# Nanobody replacements against Nocardia flavin-dependent thymidylate synthase

The target is flavin-dependent thymidylate synthase from Nocardia: MSLFVQPHVALIATTSLWLPDTPDYSLGEDSLDDGEELAVFAGRTCYQSWERPNPETATTRGYLKNILRQKHWSVLEHANATFYITGVSRSLTHELIRHRHIPRSELSQRYVDADEINFVIPPLYENDPEAIHDLEQSARAALSKYHKWVDIYRGRGASHKEAREAARAHLPGNAETRIVVTGNYRAWIDFLIQRDADGVDKEMRRIAAWIGRELRDQAPNVFGPSAREIWQPSSTQAA

The starting nanobody binder, numbered sequentially along its chain: EVQLVESGGGVVQPGGSLRLSCVASRIDVRKHTMAWYRQTPGNQRDWLATINKKDQTRYADSVKGRFTVSRDNAKNTVYLQMNSLRPEDTALYYCRDNKMNYWGQGTLVTVSS

Computed backbone of the complex, before any changes:
């Protein structure tokens, strides 16, 4: 029976745009994702640029590209994306919580009865049967000690919370966790710059790259290759 | 230039039904927030119903439950199904592309006993 789980990233919520009934605005004729159009609506509102005389920015896409080039980050703060991330390590989520502008709700080790704790294989070990075998032995020993000391302190009258709070010290950093994370588009750009880059922990980079692909598919004019070259140039990254 | 052409207006008795059509050119109605309005003489245009790019709909309280906005992407057309019509529904009905702020010419609906 496998003790190990695979990671998964799901985009579970995005911003919807309801263009208002007022007669005072006009966007370009091209259609973008709601979060992208929201950024354009916000930017054009700020400058009242509804006439669109400049051909480079007359389209919604062209205006959004100009927002990125001019680093008008505030208009990118209106649209949000929320992810449900499973099959990732506690070590990963300890790093993830350092991103102050990405609110989160994570599985609590103090509240969850740990009958079925799963574990994450580090990416470096994925094709190494000896490393996986040793990791499995370590995980089973940790789980055995966890259950032992939960049972002992429950028998001594400790609450479930107290017993689990102490016993989790036996669990390794690759214990599985699950997390809901939300960020606006600016926050996701900052996250991808930091975490989808050379030298980043392999588990984190895998998850960051996956988030990046989901965002690219959802909002290609902010997170697609052309847009990404503006806020994360490959020449700078390659150096 | 965007062109919106409303049709389907006419004379109907109270309690009757009509379906208005708004045929669009030079835009894709799937990709724009589209709306219906109506106007009586001497008054401003009143918002009635909106359909967004995700086919989500909103209605004014005065028509909720009686009117339904929809679209047929193959015909590039937005519809307003009007049921349980009342004399106070008598008006000139307009289609609007909210994204581009373009209006049709209107189609007249008369509800009389």
């Amino acid at each position: 029976m496998s003790l190990f789980v695979q990671p998964h990233v799901a985009l579970i919520a995005t911003t919807s745009l309801w263009l208002p009934d007022t007669p005072d605005y006009s966007l370009g004729e091209d259609s973008l994702d709601d979060g992208e159009e929201l950024a354009v609506f916000a930017g054009r509102t700020c400058y009242q640029s509804w006439e669109r005389p400049n051909p480079e920015t007359a389209t919604t896409r062209g205006y959004l590209k100009n927002i990125l080039r001019q680093k008008h980050w505030s208009v990118l703060e209106h649209a949000n994306a929320t992810f449900y991330i499973t099959g990732v390590s506690r070590s990963l989520t300890h790093e993830l919580i350092r991103h102050r502008h990405i609110p989160r709700s994570e599985l609590s080790q103090r509240y969850v009865d740990a009958d079925e704790i799963n574990f994450v294989i580090p990416p470096l070990y994925e094709n190494d049967p000896e490393a996986i075998h040793d990791l499995e032995q370590s995980a089973r020993a940790a789980l055995s000690k966890y259950h032992k000391w939960v049972d002992i302190y429950r028998g001594r009258g400790a609450s479930h919370k107290e017993a689990r709070e102490a016993a989790r010290a036996h669990l390794p950093g690759n214990a599985e966790t699950r997390i809901v994370v939300t960020g606006n588009y600016r926050a996701w750009i900052d996250f991808l710059i930091q975490r989808d880059a050379d030298g980043v922990d392999k588990e984190m980079r895998r998850i960051a790259a996956w988030i990046g692909r989901e965002l690219r598919d959802q909002a290609p004019n902010v997170f697609g290759p052309s847009a990404r070259e503006i806020w994360q140039p490959s020449s700078t990254q390659a150096a | 230039e965007v062109q919106l052409v409303e049709s389907g207006g006419g004379v109907v008795q109270p309690g009757g039904s009509l379906r208005l059509s708004c045929v669009a050119s030079r835009i894709d109605v799937r990709k724009h927030t589209m709306a219906w309005y109506r106007q009586t003489p001497g008054n401003q245009r009143d918002w009635l119903a909106t359909i967004n790019k995700k086919d989500q709909t909103r209605y004014a309280d005065s028509v909720k439950g009686r009117f339904t906005v929809s679209r047929d992407n193959a015909k590039n057309t937005v519809y307003l199904q009007m049921n349980s019509l009342r004399p106070e529904d008598t008006a000139l009905y307009y289609c609007r592309d909210n994204k581009m702020n373009y209006w049709g010419q209107g189609t007249l609906v008369t509800v009389s006993s």

All structures and binding effects here come from computation rather than measurement.

## Trial 1: Asn101Gln

Problem: What does a longer amide side chain in CDR3 do?

Solution: Asn101Gln scores below the starting design, which remains the baseline. Binder Asn101 hydrogen-bonds to the backbone of target Pro23. Extra length may disrupt that bond, but the variant has no reliable pose to confirm this.

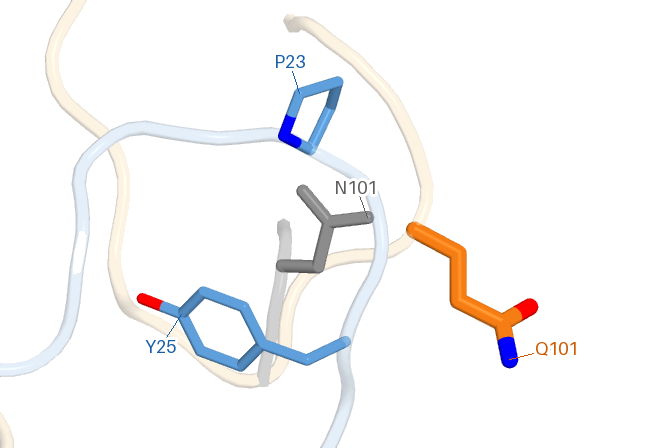
Asn101Gln overlaid on the baseline pose, with the old side chain gray, the new one orange, and target Pro23 and Tyr25 blue. Only one of the repeated predictions is pictured each time, with dashes for its possible hydrogen bonds; the text counts only contacts that most of the models share.

## Trial 2: Arg26Asp, Lys31Arg, Arg96Met

Problem: How do two CDR1 replacements fare alongside a CDR3 methionine?

Solution: The set underperforms in silico and is dropped. In the baseline, binder Arg26 has no stable contact, Lys31 meets target Ser31, and Arg96 touches target Pro23 and hydrogen-bonds to the Thr22 backbone. Losing positive charge near an acidic loop may hurt, though the new contacts are uncertain.

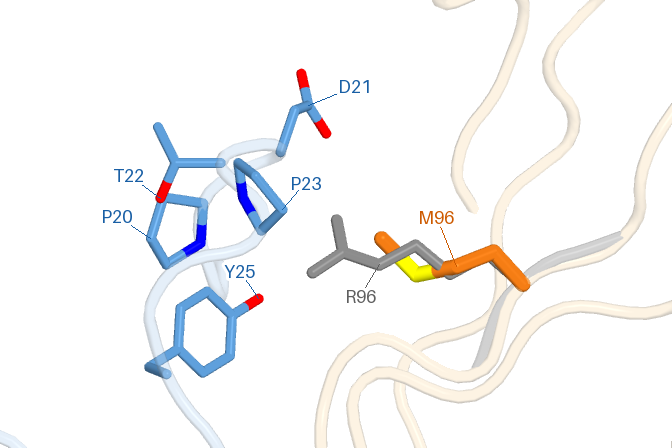
Arg96Met overlaid on the baseline pose near target Asp21, Thr22 and Pro23.

## Trial 3: Thr33Asn, Arg58Tyr, Lys99Arg, Met100Ala

Problem: What happens when all three CDRs change together?

Solution: Predicted affinity is lower, so the baseline stays. Binder Thr33 originally rests against target Leu19, Arg58 against target Trp18, and Met100 against target Gly28 and Glu29. Binder Lys99 forms backbone hydrogen bonds and a salt bridge to target Glu37. The variant cannot be placed confidently, and no single replacement can be blamed.

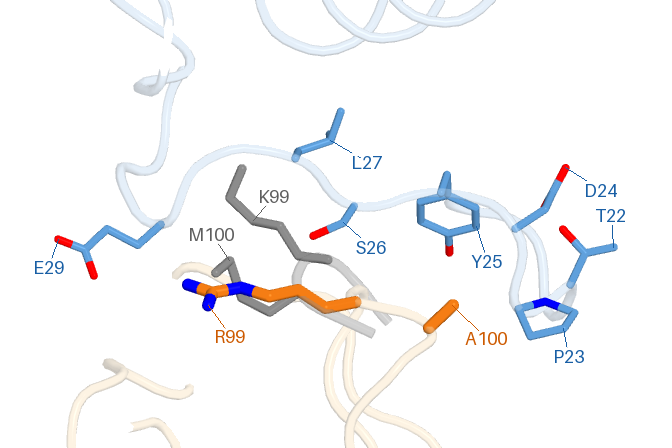
Lys99Arg and Met100Ala overlaid on the baseline pose near target Ser26, Leu27 and Glu29.

## Trial 4: Thr57Val, Asn98Phe, Lys99Met

Problem: Do hydrophobic side chains suit these CDR2 and CDR3 positions?

Solution: The combination is computed to be unfavorable and is discarded. Binder Thr57 and Asn98 only graze the target, whereas Lys99 pairs with target Glu37. Methionine cannot form that salt bridge, a plausible cost, although no dependable pose emerges.

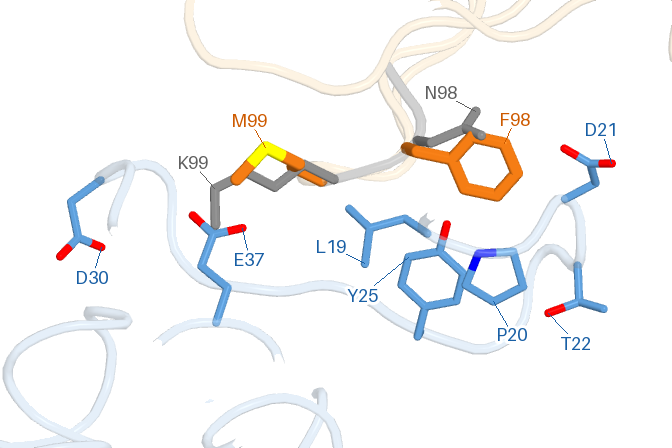
Lys99Met and Asn98Phe overlaid on the baseline pose near target Leu19, Tyr25 and Glu37.

## Trial 5: Arg26Lys, Asn52Gly, Met100Arg, Asn101Lys

Problem: What follows from a more positive CDR3, a CDR1 lysine and a CDR2 glycine?

Solution: The modelled interaction gets weaker, leaving the baseline unchanged. The replacements affect binder Asn52, which lies against target Trp18, and Met100 and Asn101, which hydrogen-bond to target Ser26 and Pro23 respectively. The new contacts are unresolved, but added positive charge does not guarantee a gain.

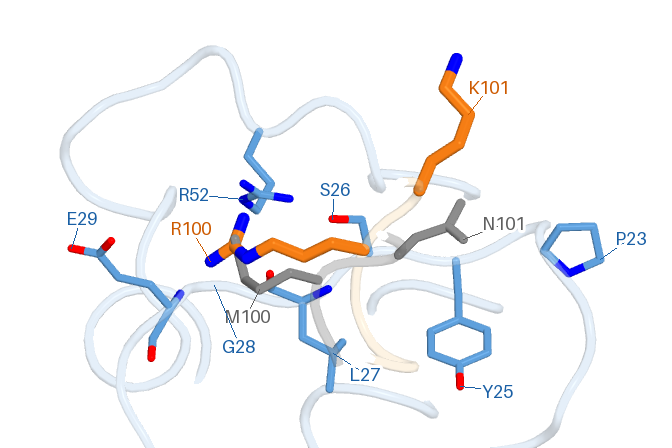
Asn101Lys and Met100Arg overlaid on the baseline pose near target Pro23, Ser26 and Glu29.

## Trial 6: Asn52Gly

Problem: How does the CDR2 glycine behave alone?

Solution: Asn52Gly scores below the baseline and is not kept. Glycine removes the side chain that meets target Trp18 and makes the backbone more flexible. Either effect could matter, and no trustworthy pose distinguishes them.

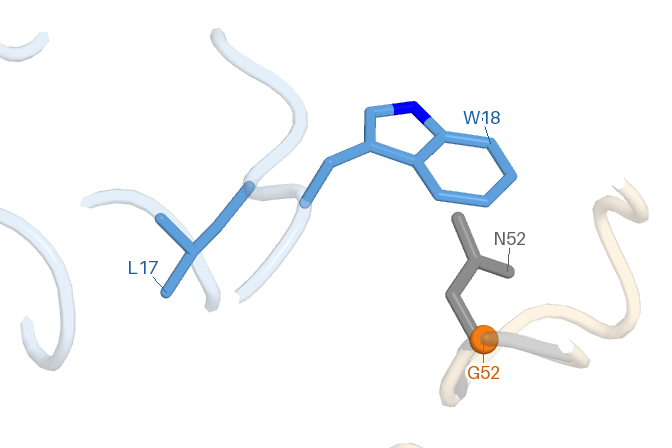
Asn52Gly overlaid on the baseline pose near target Leu17 and Trp18.

## Trial 7: Thr33Ser

Problem: What does removing a methyl group in CDR1 do?

Solution: Thr33Ser outperforms the starting design in silico and becomes the baseline. Serine sits against target Leu19 just as threonine does, while binder Lys99 loses its contact with that leucine. These contacts do not explain the gain.

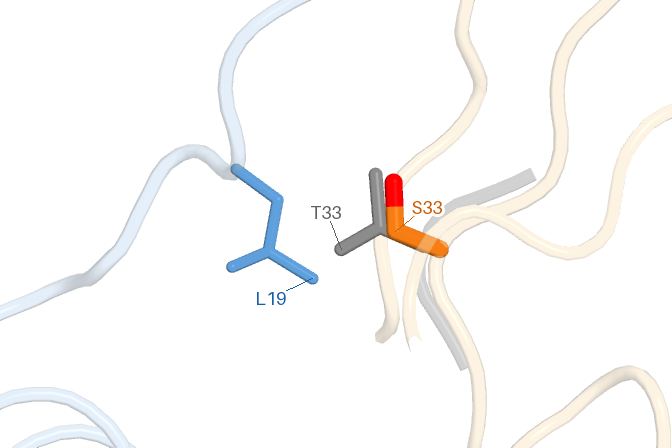
Thr33Ser beside target Leu19.

## Trial 8: Ser33Gln, Lys53Arg, Met100Leu

Problem: How do larger polar residues in CDR1 and CDR2 combine with a CDR3 leucine?

Solution: Predicted affinity is higher, and all three replacements enter the baseline. Binder Gln33 keeps the contact with target Leu19, hydrogen-bonds to its backbone and reaches neighboring Trp18. Binder Arg53 retains the salt bridges to target Asp34 and Glu37, leans on Leu32, and bonds to the backbone of target Ser31 and Asp33 instead of Leu32. Binder Leu100 still touches target Glu29 but loses Gly28 and the Ser26 bond.

Elsewhere, binder Tyr37 and Arg96 gain contacts with target Asp21, and binder Asn98 bonds to target Tyr25. Glutamine's reach and arginine's extra hydrogen-bond donors may both help, but neither is tested alone.

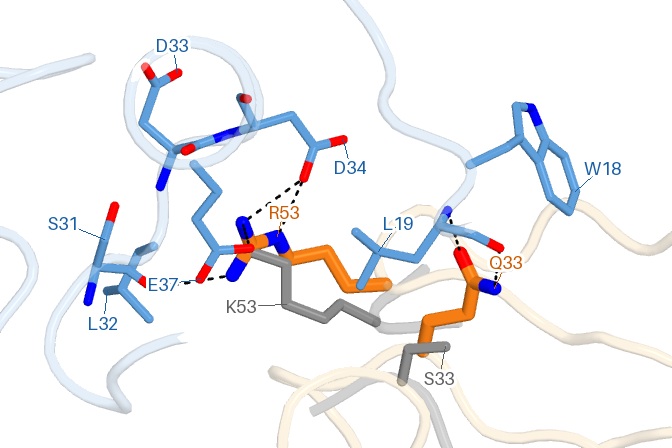
Lys53Arg and Ser33Gln with target Trp18, Leu19, Leu32, Asp34 and Glu37.

## Trial 9: Gln56Glu

Problem: Does turning a CDR2 amide into an acid matter?

Solution: Gln56Glu scores about level with the baseline and is not adopted. Both side chains lie against target Trp18, suggesting that their similar shape matters more than charge here. Binder Asn98 loses its backbone bond to target Tyr25 without evident cost.

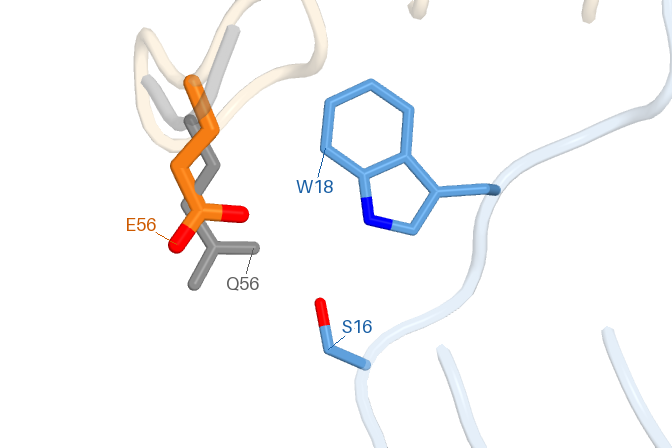
Gln56Glu beside target Ser16 and Trp18.

## Trial 10: Lys31His, Thr50Gly, Asn98Leu, Asn101Gln

Problem: What comes of replacing both CDR3 asparagines while adding a CDR1 histidine and a CDR2 glycine?

Solution: The modelled interaction gets stronger, making this the baseline. Binder His31 preserves lysine's contact with target Leu32, while Gly50 largely gives up threonine's contact with target Trp18. Binder Leu98 stays against target Leu19, a hydrophobic match, but loses the Tyr25 bond. Binder Gln101 trades the bond to target Pro23 for packing against Asp24 and Tyr25.

Target Asp21 gains a salt bridge from binder Arg96 and a hydrogen bond from framework Tyr37, and binder Lys54 bonds to the target's Thr14 backbone. Binder Gln56 loosens from target Trp18, and binder Arg96 releases target Thr22. Since Asn101Gln alone underperforms in trial 1, either its effect depends on context or the other replacements outweigh it.

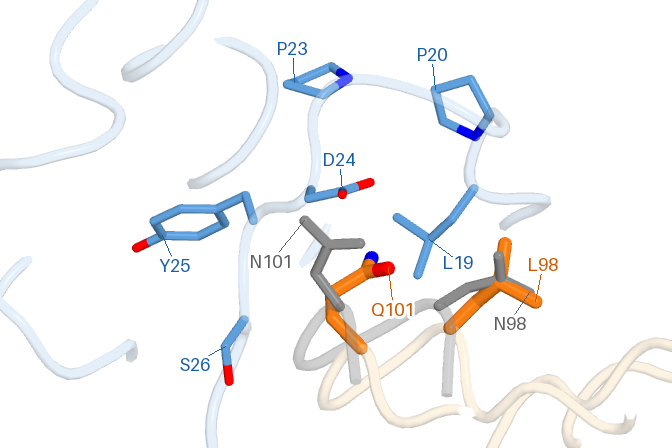
Asn101Gln and Asn98Leu with target Leu19, Pro23, Asp24 and Tyr25.

## Trial 11: Arg26Ser, Gln33Tyr, Asn52His

Problem: How do aromatic rings in CDR1 and CDR2 fare, together with a CDR1 serine?

Solution: This variant underperforms in silico and is set aside. Binder position 26 remains peripheral. Binder Tyr33 reaches target Leu17 and Asp34 but loses Trp18 and the Leu19 backbone bond, while binder His52 keeps target Trp18 and adds Leu19. Hydrogen bonds from binder Tyr37 to target Asp21 and from binder Lys54 to target Thr14 disappear, suggesting that the rings shift the wider fit.

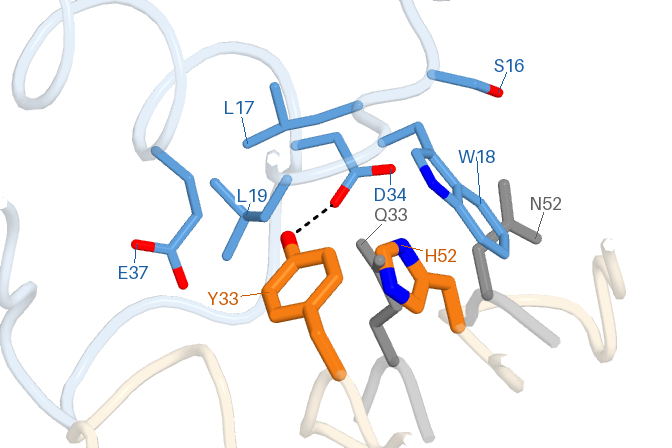
Gln33Tyr and Asn52His with target Leu17, Trp18, Leu19 and Asp34.

## Trial 12: Gln33Ile, Gly50Thr, Arg53Lys, Gln56Glu

Problem: What happens when a CDR1 isoleucine accompanies two reversions and an acid in CDR2?

Solution: Predicted affinity is far lower, and the baseline stands. Binder Ile33 touches target Leu17 and Leu19, but its side chain cannot make glutamine's hydrogen bond. Binder Lys53 keeps the salt bridges but stops packing against target Leu32. Target Asp21 loses its salt bridge to binder Arg96 and its bond to binder Tyr37. These losses may outweigh the new contacts, including those of binder Thr50 and Glu56 with target Trp18.

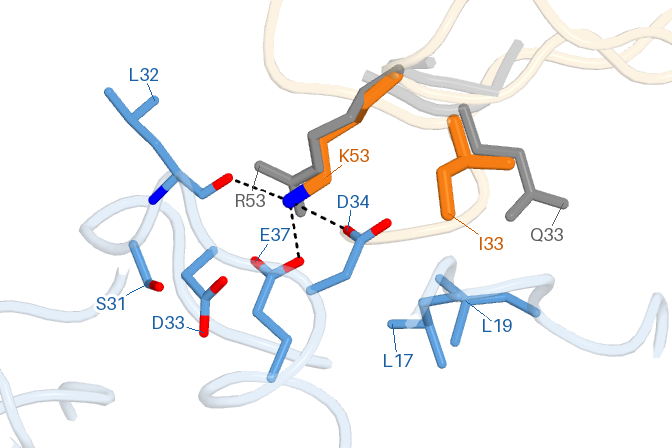
Arg53Lys and Gln33Ile with target Leu17, Leu19, Leu32, Asp34 and Glu37.

## Trial 13: Leu100Ala

Problem: What does shortening a hydrophobic CDR3 side chain do?

Solution: Leu100Ala is computed to be unfavorable, so leucine stays. Alanine still meets target Glu29 but no longer covers Gly28. Target Ser26 gains a backbone bond from the alanine and a contact from binder Gln101, apparently too little to replace leucine's larger surface.

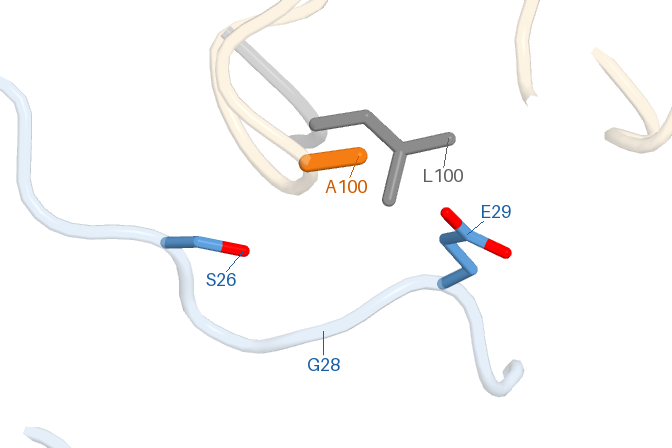
Leu100Ala beside target Ser26, Gly28 and Glu29.

## Trial 14: Arg96Ser

Problem: How does a small, neutral residue compare with arginine in CDR3?

Solution: Arg96Ser scores below the baseline, which keeps its arginine. Binder Arg96 forms salt bridges with target Asp21 and Asp24, whereas serine makes no lasting contact. Binder Leu98, Leu100 and Gln101 also lose packing, so the charge pairing probably helps position the whole loop.

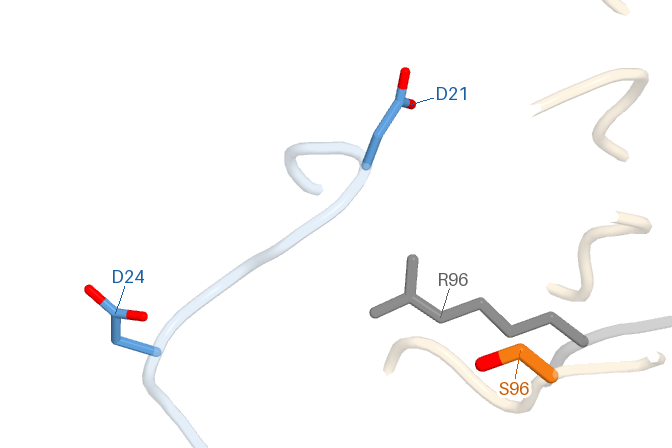
Arg96Ser beside target Asp21 and Asp24.

## Trial 15: Lys54His, Arg58Trp, Arg96Thr, Gln101His

Problem: What results from placing three rings and a threonine across CDR2 and CDR3?

Solution: The modelled interaction gets much weaker, and the set is rejected. In the baseline, binder Lys54 hydrogen-bonds to target Thr14, Thr15 and Ser16, Arg58 rests on target Trp18, and Arg96 and Gln101 both meet target Asp24. Removing long, basic side chains plausibly undoes these contacts, consistent with trial 14, but the variant's pose is too uncertain to tell.

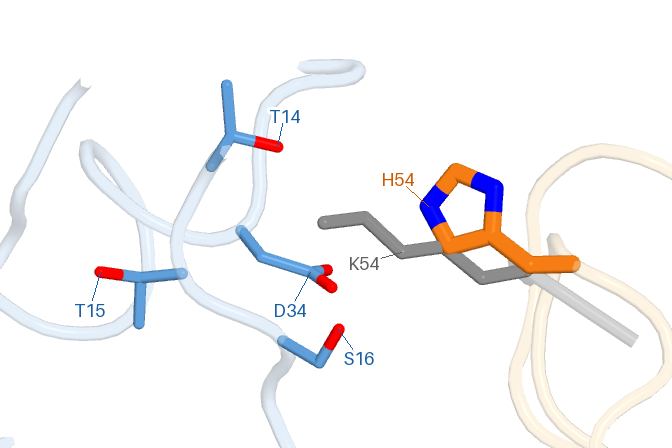
Lys54His overlaid on the baseline pose near target Thr14, Thr15, Ser16 and Asp34.

## The overall best design

The design from trial 10 scores far above the start and has a confidently predicted interface. It carries Lys31His, Thr33Gln, Thr50Gly, Lys53Arg, Asn98Leu, Met100Leu and Asn101Gln.

Its sequence is: EVQLVESGGGVVQPGGSLRLSCVASRIDVRHHQMAWYRQTPGNQRDWLAGINRKDQTRYADSVKGRFTVSRDNAKNTVYLQMNSLRPEDTALYYCRDLKLQYWGQGTLVTVSS

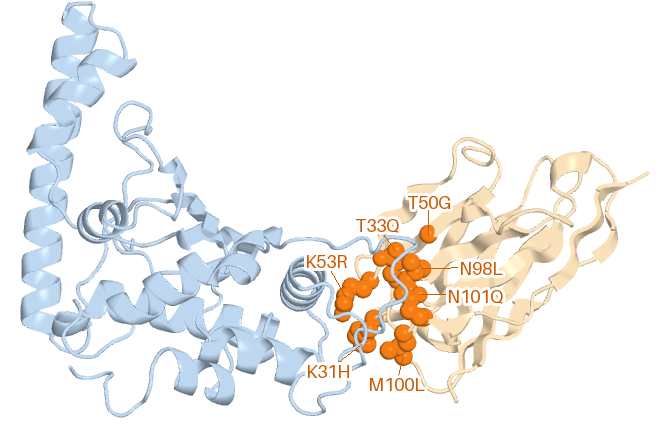
The final complex, with the target pale blue, the binder pale orange and side chains that differ from the start as orange spheres.

## What this target wants from a binder

The predictions favor basic side chains placed at specific target acids: binder Arg96 at Asp21 and Asp24, binder Arg53 at Asp34 and Glu37, and binder Lys99 at Glu37. They also favor hydrogen-bond donors, with binder Gln33 at the target's Leu19 backbone, Tyr37 at target Asp21, and Lys54 along target Thr14 to Ser16.

For packing, the favored design sets binder Asn52 and Arg58 against target Trp18, Leu98 against target Leu19, and Leu100 over target Gly28 and Glu29.

The predictions argue against shrinking binder Asn52, Arg96 or Leu100. More tentatively, because these replacements come in groups, they disfavor tyrosine or isoleucine at binder position 33, replacing Lys99, and adding positive charge at positions 100 and 101.